# Reading a minibinder interface on 5-hydroxyisourate hydrolase

A tyrosine in the C-terminal loop of Actinomadura 5-hydroxyisourate hydrolase offers a binder both an aromatic ring and a hydroxyl group. The surrounding site mixes leucines, exposed backbone and charged side chains. Here we follow substitutions in a 67-residue minibinder against this target. Every structure, and every gain, loss or tie, is a computational estimate rather than a measurement.

Target sequence: MTASSPESVPAPEAAPGHVSTHVLDTHRGLPAAEVPVRLDAYDGNAWQALAEGMTDADGRWSAPQVPAAPGTYRLRFGTGPYFAGIGVPTFYPEVSVIFTIAVAGQRHHVPLLLSPYGYSTYRGS

Starting binder: GKSYIVVVLDEYGRPVFVREDGEYYLLDDDKKLRELVEREMEKREGERAFYVEFKGRRYRVLVFPDN

Structure prediction before any mutation:
């Protein structure tokens, strides 16, 4: 079990310490597949891009890297493209969720419950 | 066995709670509502969406497979 894996793909099973999300379309009652997702870290001056991808068929995405440090992070969800792809108008061209990591190495699962004109988020398991 | 993610919405579409992996989140609810939803899910095998009435209010229950 060698730890070196320089090109991780987002995995369905979130490894300890990764940032992950699960996007659920509460309007349709379905997982929100193919939602663009970006993870950024704040360096004290600007946001630095860390990872990006798309939610899978079950609405899940995990960043391939474990965040290196405590700090302020941001998930950006391409909600506009998502709803445009299913022909539904939305109030949200994008949803941005800023959250803190207090202890590096802990898992941070940040689901998004998404409707065209409302959303909720929370720290999950 | 299958596992599920359950999202319960109030009559305004706001989440009242989420059940995922045996844990509850967004809890702003009565424990009896959770018990009602679990009983109704047992009766409604395979249903992905349904309503329950609790204390004179209607709640929408969404069930997502967690495969």
């Amino acid at each position: 079990m060698t730890a070196s894996s320089p090109e991780s793909v987002p995995a369905p099973e979130a490894a300890p310490g990764h940032v992950s999300t699960h996007v659920l379309d509460t309007h349709r009652g379905l997982p929100a597949a193919e939602v663009p997702v970006r993870l950024d870290a704040y360096d004290g001056n600007a946001w630095q891009a860390l990872a990006e991808g798309m939610t899978d068929a079950d609405g899940r995405w995990s960043a391939p890297q474990v965040p290196a440090a405590p700090g302020t992070y941001r998930l950006r969800f391409g909600t506009g493209p998502y709803f445009a792809g299913i022909g539904v108008p939305t109030f949200y061209p994008e949803v941005s969720v800023i959250f803190t990591i207090a202890v590096a190495g802990q898992r941070h699962h940040v689901p998004l419950l998404l409707s065209p004109y409302g959303y909720s988020t929370y720290r999950g398991s | 066995g299958k596992s599920y993610i359950v999202v319960v919405l109030d009559e305004y579409g706001r989440p009242v709670f989420v059940r995922e992996d045996g844990e509850y989140y967004l809890l702003d609810d009565d424990k009896k509502l959770r018990e009602l939803v679990e009983r109704e899910m047992e009766k409604r095998e395979g249903e992905r969406a349904f309503y329950v009435e609790f204390k004179g209010r209607r709640y929408r229950v969404l069930v997502f497979p967690d495969n």

At the start, binder V18, Y25 and L26 lie against that tyrosine, target Y122, while binder V7 and P15 meet target L113. Binder R60, L62 and F64 face target residues 24 to 30, and binder D66 forms a salt bridge with the target's own R60. Each variant is made from, and compared with, the best design so far, called the parent sequence.

## The surface around target Y122 and L113

Gain, loss or no change from L9H+E20N? A predicted loss. In the binder's first strand, H9 rests against target T26, which leucine only grazed. In the second, N20 gives up the glutamate's faint contacts with target H22, R60, H109 and Y122. Binder P15 also leaves target S120, and binder L62 leaves target G29, so the closer fit at position 9 may not repay what is lost elsewhere.

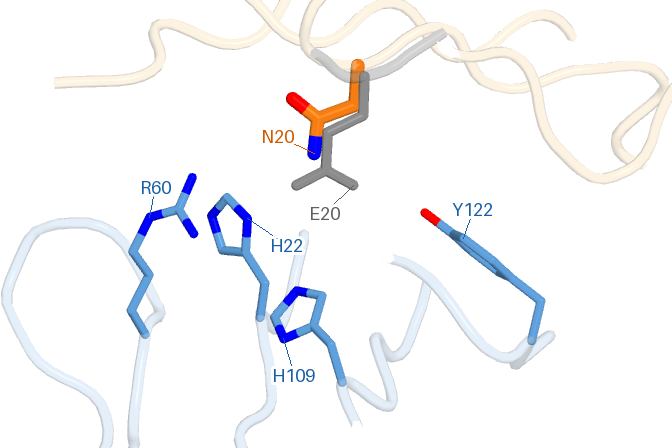
Binder E20N near target H22, R60, H109 and Y122, with the old side chain gray, the new one orange and target residues blue. Dashes in these pictures mark polar contacts in a single prediction; the text goes by what most predictions agree on, which may be fewer bonds.

Compared with the parent sequence, does P15H+D66E improve binding? No, predicted binding is on a par. The binder's loop residue H15 keeps proline's contacts with target L113 and S120, reaches Y119, and hydrogen-bonds to T26 and S120. Binder E66 preserves the salt bridge to target R60. The new bonds may only offset the cost of taking histidine out of water, and the parent sequence stays.

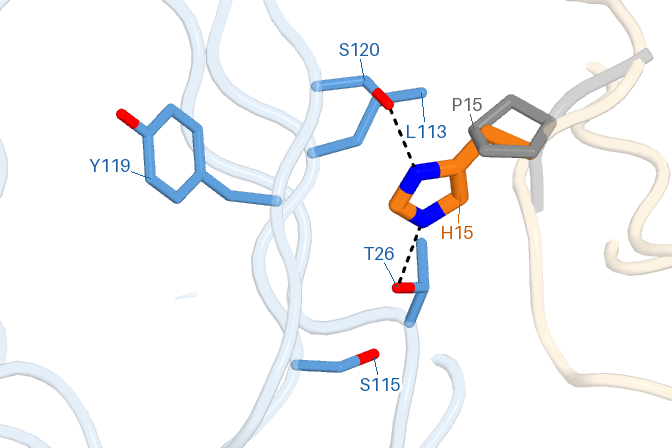
Binder P15H with target T26, L113, S115, Y119 and S120.

Is E23K+L27F+K31E likely to strengthen binding? Yes, a gain is predicted. In a binder loop, F27 settles against target Y122, where L27 had no lasting contact, and neighboring binder L26 lets go of that ring. Binder position 23 still only brushes target S125, and helix position 31 stays off the interface. Aromatic packing is a plausible cause, though it is not tested alone. This variant becomes the parent sequence.

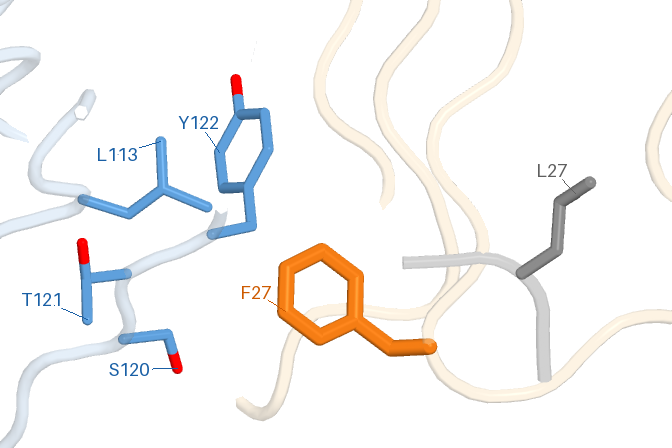
Binder L27F with target L113, S120, T121 and Y122, the old binder overlaid on the new pose.

## The sixth strand and the helix

Does L62F+F64W bring a gain, a loss or no change? A large predicted loss. Both substitutions enlarge side chains in the binder's sixth strand. F62 still meets target T26 and G29, but where F64 covered target L24, G29, L30 and P31, W64 retains only L24. Binder R60 loses its hydrogen bond to the target T26 backbone, and the parent sequence's salt bridge from binder E20 to target R60 breaks. The extra bulk may hold the surfaces apart.

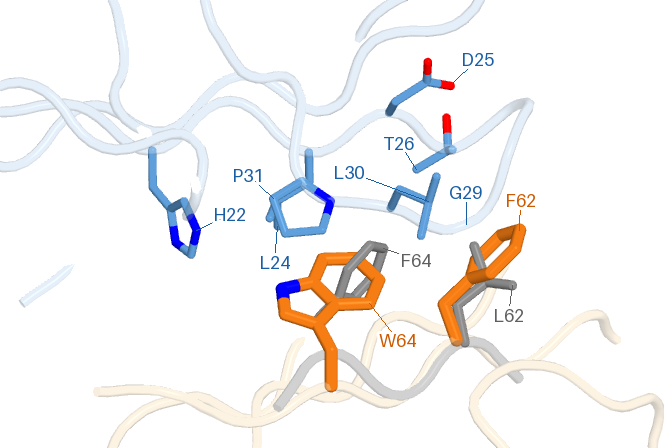
Binder L62F+F64W with target L24, T26, G29, L30 and P31.

Does the R60K+F64G variant bind better than the parent sequence? No, predicted binding falls sharply. Glycine removes the binder's ring and its packing against target L24, G29, L30 and P31. Lysine keeps the positive charge but loses the hydrogen bond that arginine made to the target T26 backbone. New contacts, from binder V7 to target L24 and from binder E20 to target H22 and H109, apparently cannot compensate.

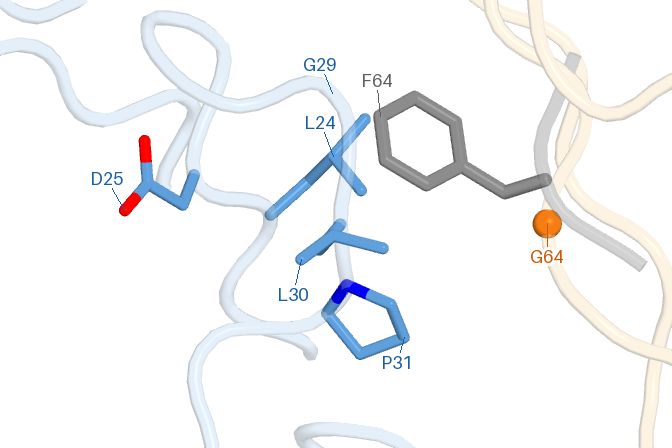
Binder F64G with target L24, D25, G29, L30 and P31.

Should we expect G22Y+F64K+D66W to strengthen binding? No, it is predicted to weaken it greatly. Binder K64 reaches only target P31, probably because a flexible, charged chain covers a nonpolar patch poorly. Binder W66 leans on target R60 but cannot form a salt bridge, and the binder's loop residue Y22 finds no stable partner.

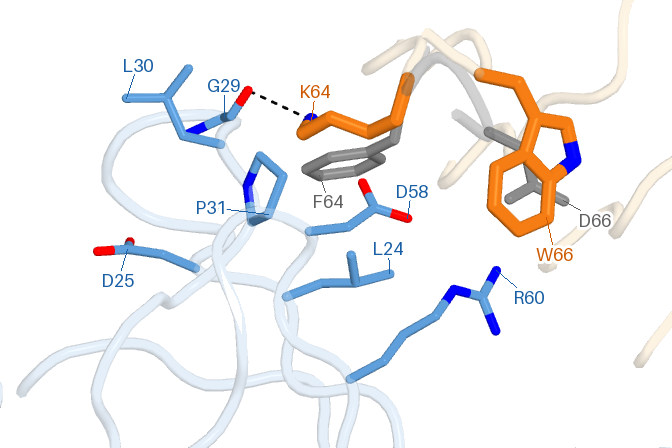
Binder F64K+D66W with target L24, G29, L30, P31, D58 and R60.

Gain, loss or no change from L9N+R60Q? A large computed loss. Binder N9 skims target T26 much as leucine did, while the shorter, neutral Q60 no longer bonds to that residue's backbone. Binder L62 also slips from target G29, and binder F64 from target P31. The binder's arginine may therefore help seat the whole strand.

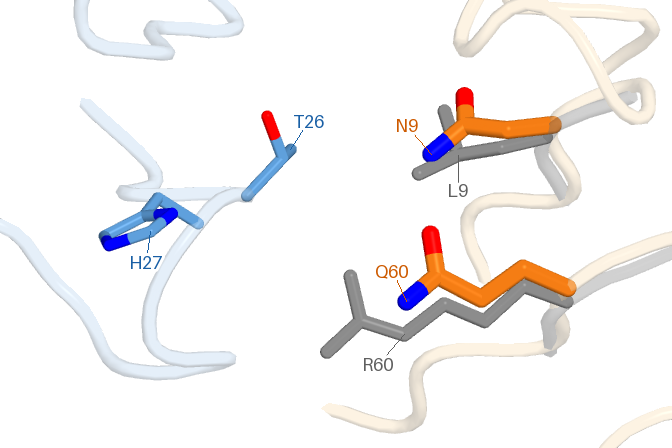
Binder L9N+R60Q with target T26 and H27.

Set against the parent sequence, does E38A+F54H improve binding? Yes, predicted binding improves. Neither binder position, 38 in the helix or 54 in the fifth strand, holds a contact with the target before or after. Binder F27 now reaches target L113 and S120 as well as Y122, which suggests an indirect adjustment, but the contacts do not show how it arises. Both substitutions are carried forward.

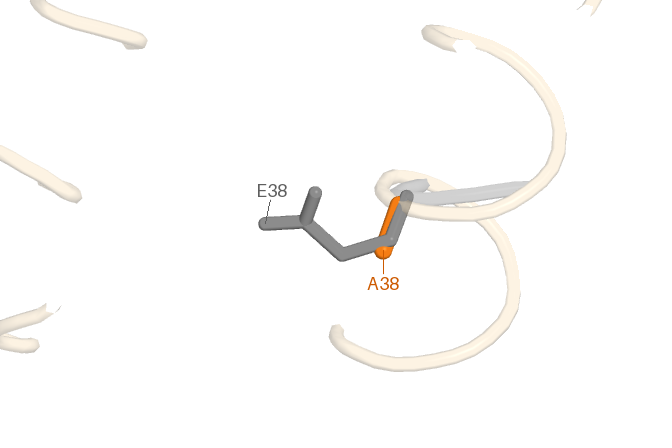
Binder E38A, with no target residue close enough to be drawn.

## The second strand and the target's histidines

Is V18M+E20Y+K23H likely to tighten binding? No, the prediction is much weaker binding. Binder M18 keeps target Y122 and adds L113, while binder Y20 trades the salt bridge with target R60 for hydrogen bonds to target H22, R60 and H109. In the binder's third strand, H23 drifts from target S125 and Y25 loses some of its hydrogen bonding to it. The charge pair and the hold on the target's tail may be worth more than the additions.

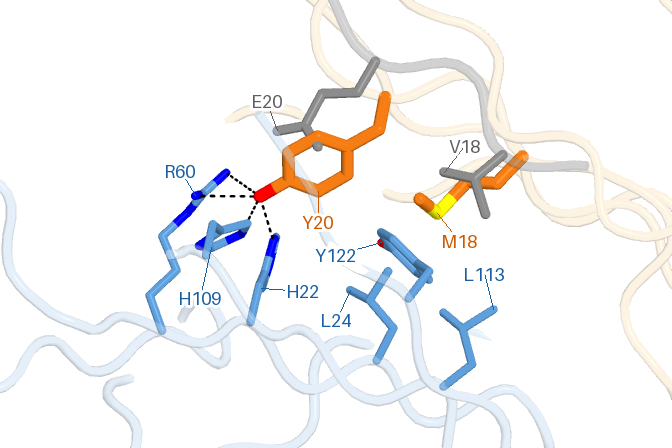
Binder V18M+E20Y with target H22, R60, H109, L113 and Y122.

Is V18E+E20R a gain, a loss or neither? A large modelled loss. Binder R20 hydrogen-bonds to target H22, but it puts a positive charge beside target R60, likely turning attraction into repulsion. Binder E18 hydrogen-bonds to target Y122, yet may pay for burying a carboxylate where valine sat. Binder F64 also loses target P31.

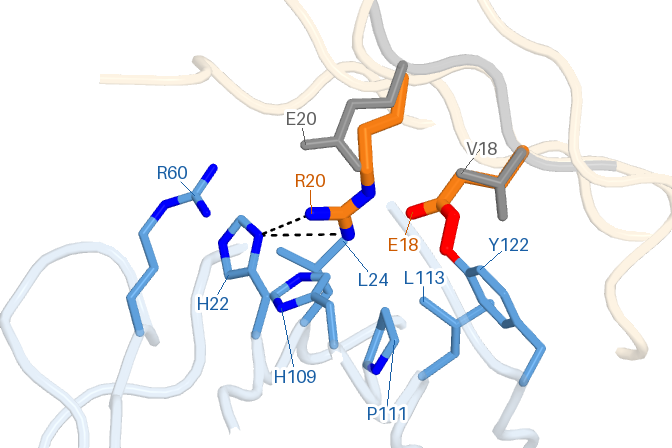
Binder V18E+E20R with target H22, R60, H109, L113 and Y122.

## The first strand and the binder's C-terminal end

Does I5Q+F64V+N67H improve on the parent sequence? No, predicted binding declines. Binder V64 keeps target L24 and P31 but misses G29 and L30, and binder Q5 remains as marginal as isoleucine was. The backbone of binder H67 bonds to target D58, binder V7 gains target L24, and binder R60 bonds to the target H27 backbone. However, binder D66 now sits near the like charge of target D58. That repulsion and the missing ring could both contribute.

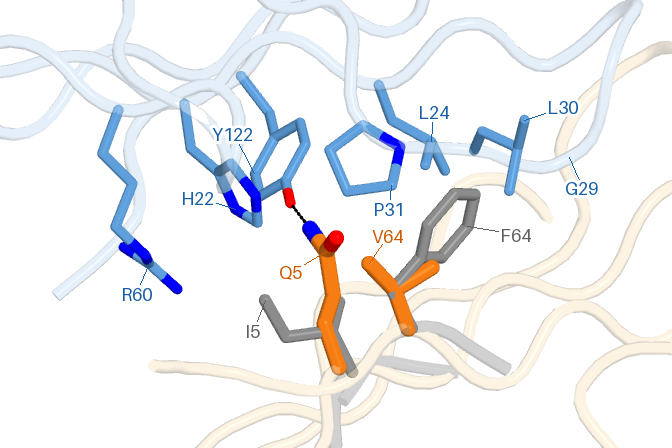
Binder I5Q+F64V with target H22, L24, G29, L30, P31 and Y122.

Gain, loss or no change from L9V+L62Y+D66P? A large predicted loss. Binder Y62 keeps leucine's packing and hydrogen-bonds to the target T26 backbone, but binder R60 loses its own bond there. Binder V9 falls short of T26, and binder P66 abandons target R60 while restricting the loop's shape. The new hydrogen bond looks like a mere exchange, leaving the salt bridge unreplaced.

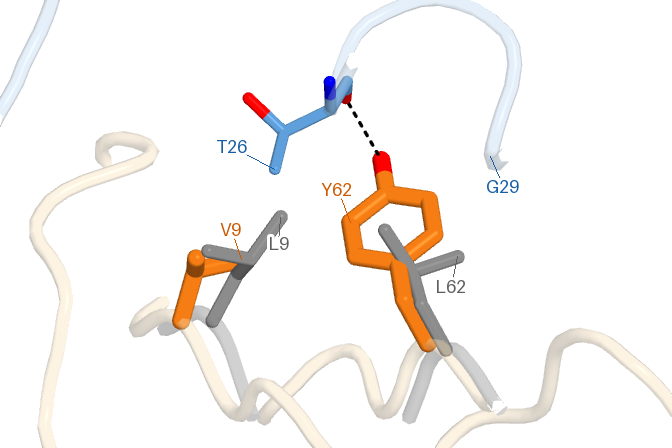
Binder L9V+L62Y with target T26 and G29.

Does V7L+N67M bring a gain, a loss or no change? A computed loss. Binder L7 adds target T26 to its L113 contact, terminal M67 lies against target P31 and D58, and binder I5 gains target L24. Meanwhile binder F27 loses target S120, and binder F64 loses target P31. The larger side chains may win their contacts at the expense of these rings.

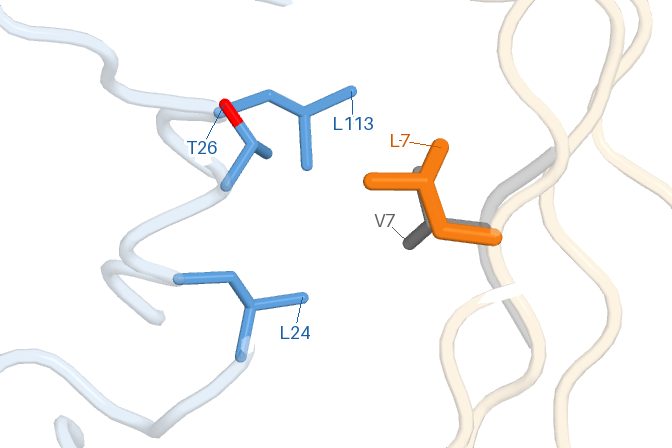
Binder V7L with target L24, T26 and L113.

## The binder's sheet against the target's tail

Compared with the parent sequence, does V18E+N67S bind better? No, predicted binding drops steeply. The complex cannot be modelled reliably, so the new contacts are unknown. Binder V18 had rested against target Y122, whereas binder N67 only grazed target D58, making the charge at position 18 the likelier suspect.

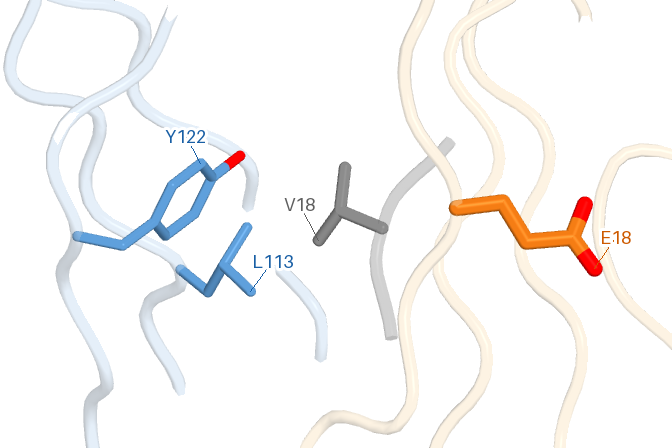
Binder V18E with target L113 and Y122.

Is P15L+E20D+Y25M likely to strengthen binding? No, it is expected to weaken it greatly. Binder M25 still meets target Y122 but loses tyrosine's packing with target G124 and its hydrogen bonds to S125. The shorter binder D20 bonds to target Y122 instead of pairing with target R60. Binder L15 keeps proline's contacts, although binder F27 leaves target L113. The lost polar links plausibly account for much of the decline.

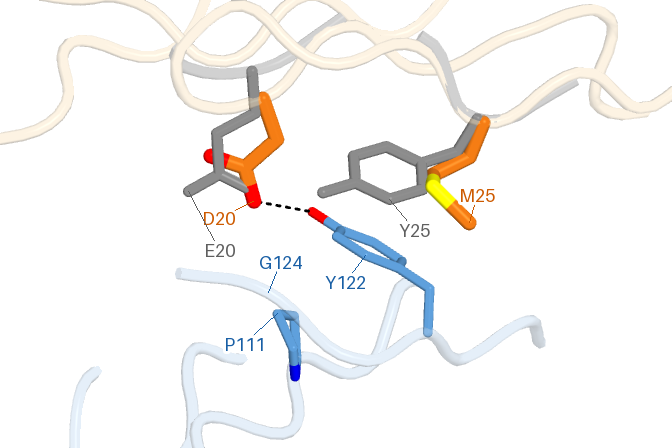
Binder E20D+Y25M with target P111, Y122 and G124, the old binder overlaid on the new pose.

Gain, loss or no change from V18W+R60T? A large predicted loss. No trustworthy arrangement of the chains emerges, so we can reason only from the old contacts. Tryptophan may crowd the space beside target Y122, and threonine is probably too short to reach the target T26 backbone.

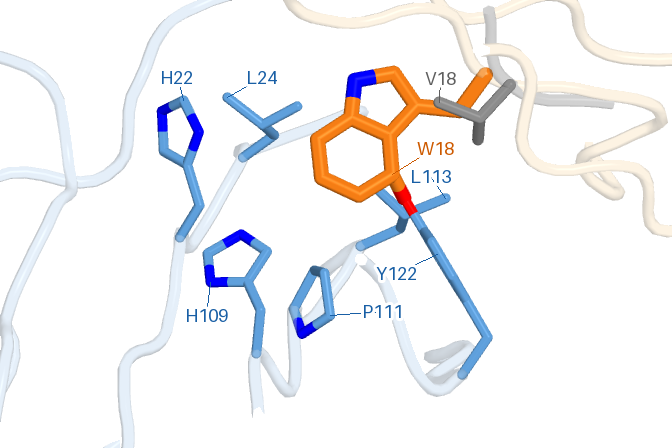
Binder V18W with target H22, L24, H109, P111, L113 and Y122.

Does V7L+L9D+V18M bind better than the parent sequence? No, computed binding is far weaker. Binder L7 shifts from target L113 to T26, binder D9 loses leucine's light touch on T26, and binder M18 stays against target Y122. Binder F64 loses target P31, as in the earlier variant containing V7L. Longer side chains here may disturb the sheet's fit, though the new charge could also matter.

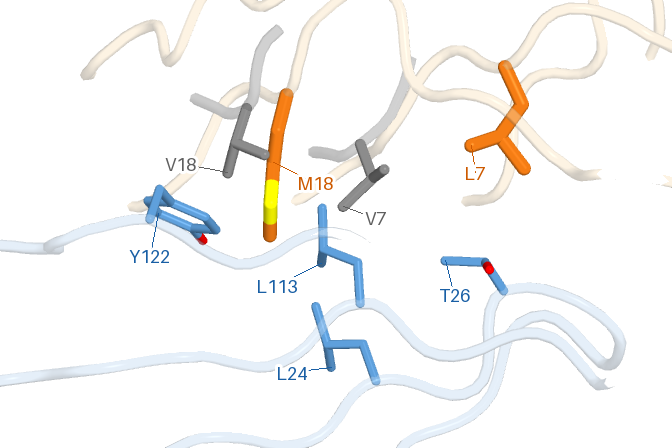
Binder V7L+V18M with target L24, T26, L113 and Y122.

## The binder's loops and target D58 and R60

Is V16Q+D66N likely to strengthen binding? Yes, stronger binding is predicted. Binder N66 replaces the salt bridge to target R60 with a hydrogen bond, while position 16 in the second strand stays off the interface. The backbone of binder N67 now bonds to target R60, and binder R60 gains the target H27 backbone, although binder F64 loses target P31. Removing a negative charge near target D58 may let the binder's tail settle, but V16Q could contribute too. This variant becomes the parent sequence.

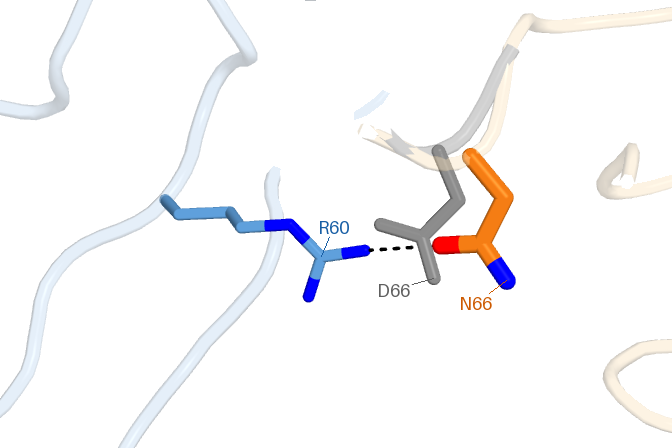
Binder D66N with target R60.

Is V7T+F27Q+N67Y a gain, a loss or neither? A large predicted loss. Binder Q27 loses the ring's contacts with target L113, S120 and Y122, and the more polar T7 only skims L113. Binder Y67 lies against target D58 without asparagine's hydrogen bonds. Binder L26 returns to target Y122, but binder P15 leaves target S120. Thinner nonpolar packing is a likely part of the explanation.

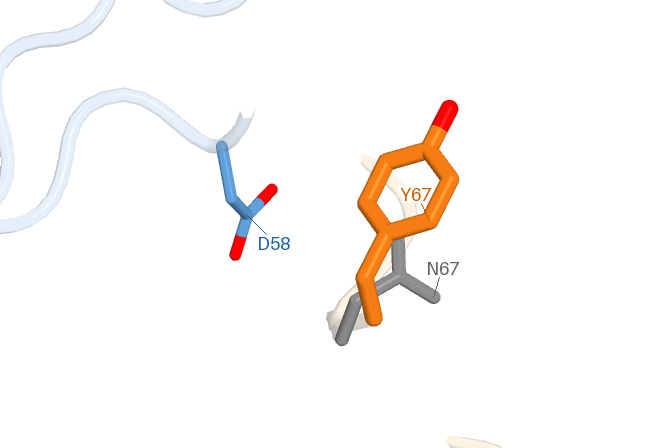
Binder N67Y with target D58.

## The interface as a whole

The best design carries V16Q+E23K+L27F+K31E+E38A+F54H+D66N. It is predicted to bind far better than the starting binder, and its interface is modelled with confidence.

Final binder: GKSYIVVVLDEYGRPQFVREDGKYYLFDDDEKLRELVAREMEKREGERAFYVEHKGRRYRVLVFPNN

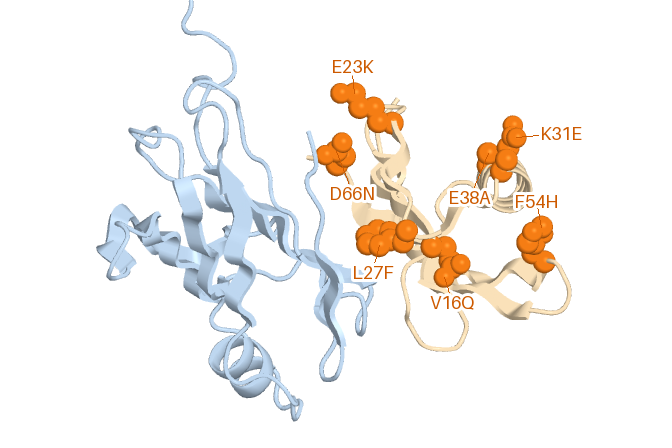
The whole final complex, with the target pale blue, the binder pale orange and side chains that differ from the start as orange spheres.

Because the substitutions come in groups, preferences at single positions are inferences. Around target Y122 and L113, the predictions favor compact nonpolar side chains at binder positions 7 and 18, an aromatic ring at 27, and a tyrosine at 25 that can hydrogen-bond to target S125. Along target residues 24 to 30, they favor binder R60 for reaching the backbone, a leucine at 62, and a phenylalanine at 64, where variants with larger, smaller or charged replacements all fare worse. Near target R60, they favor glutamate at binder position 20 and neutral hydrogen-bonding residues at 66 and 67.

The predictions argue against extra bulk or charge at binder positions 18 and 64, a positive charge facing target R60, and new contacts that come at the cost of the aromatic packing or the hydrogen bonds to the target's backbone.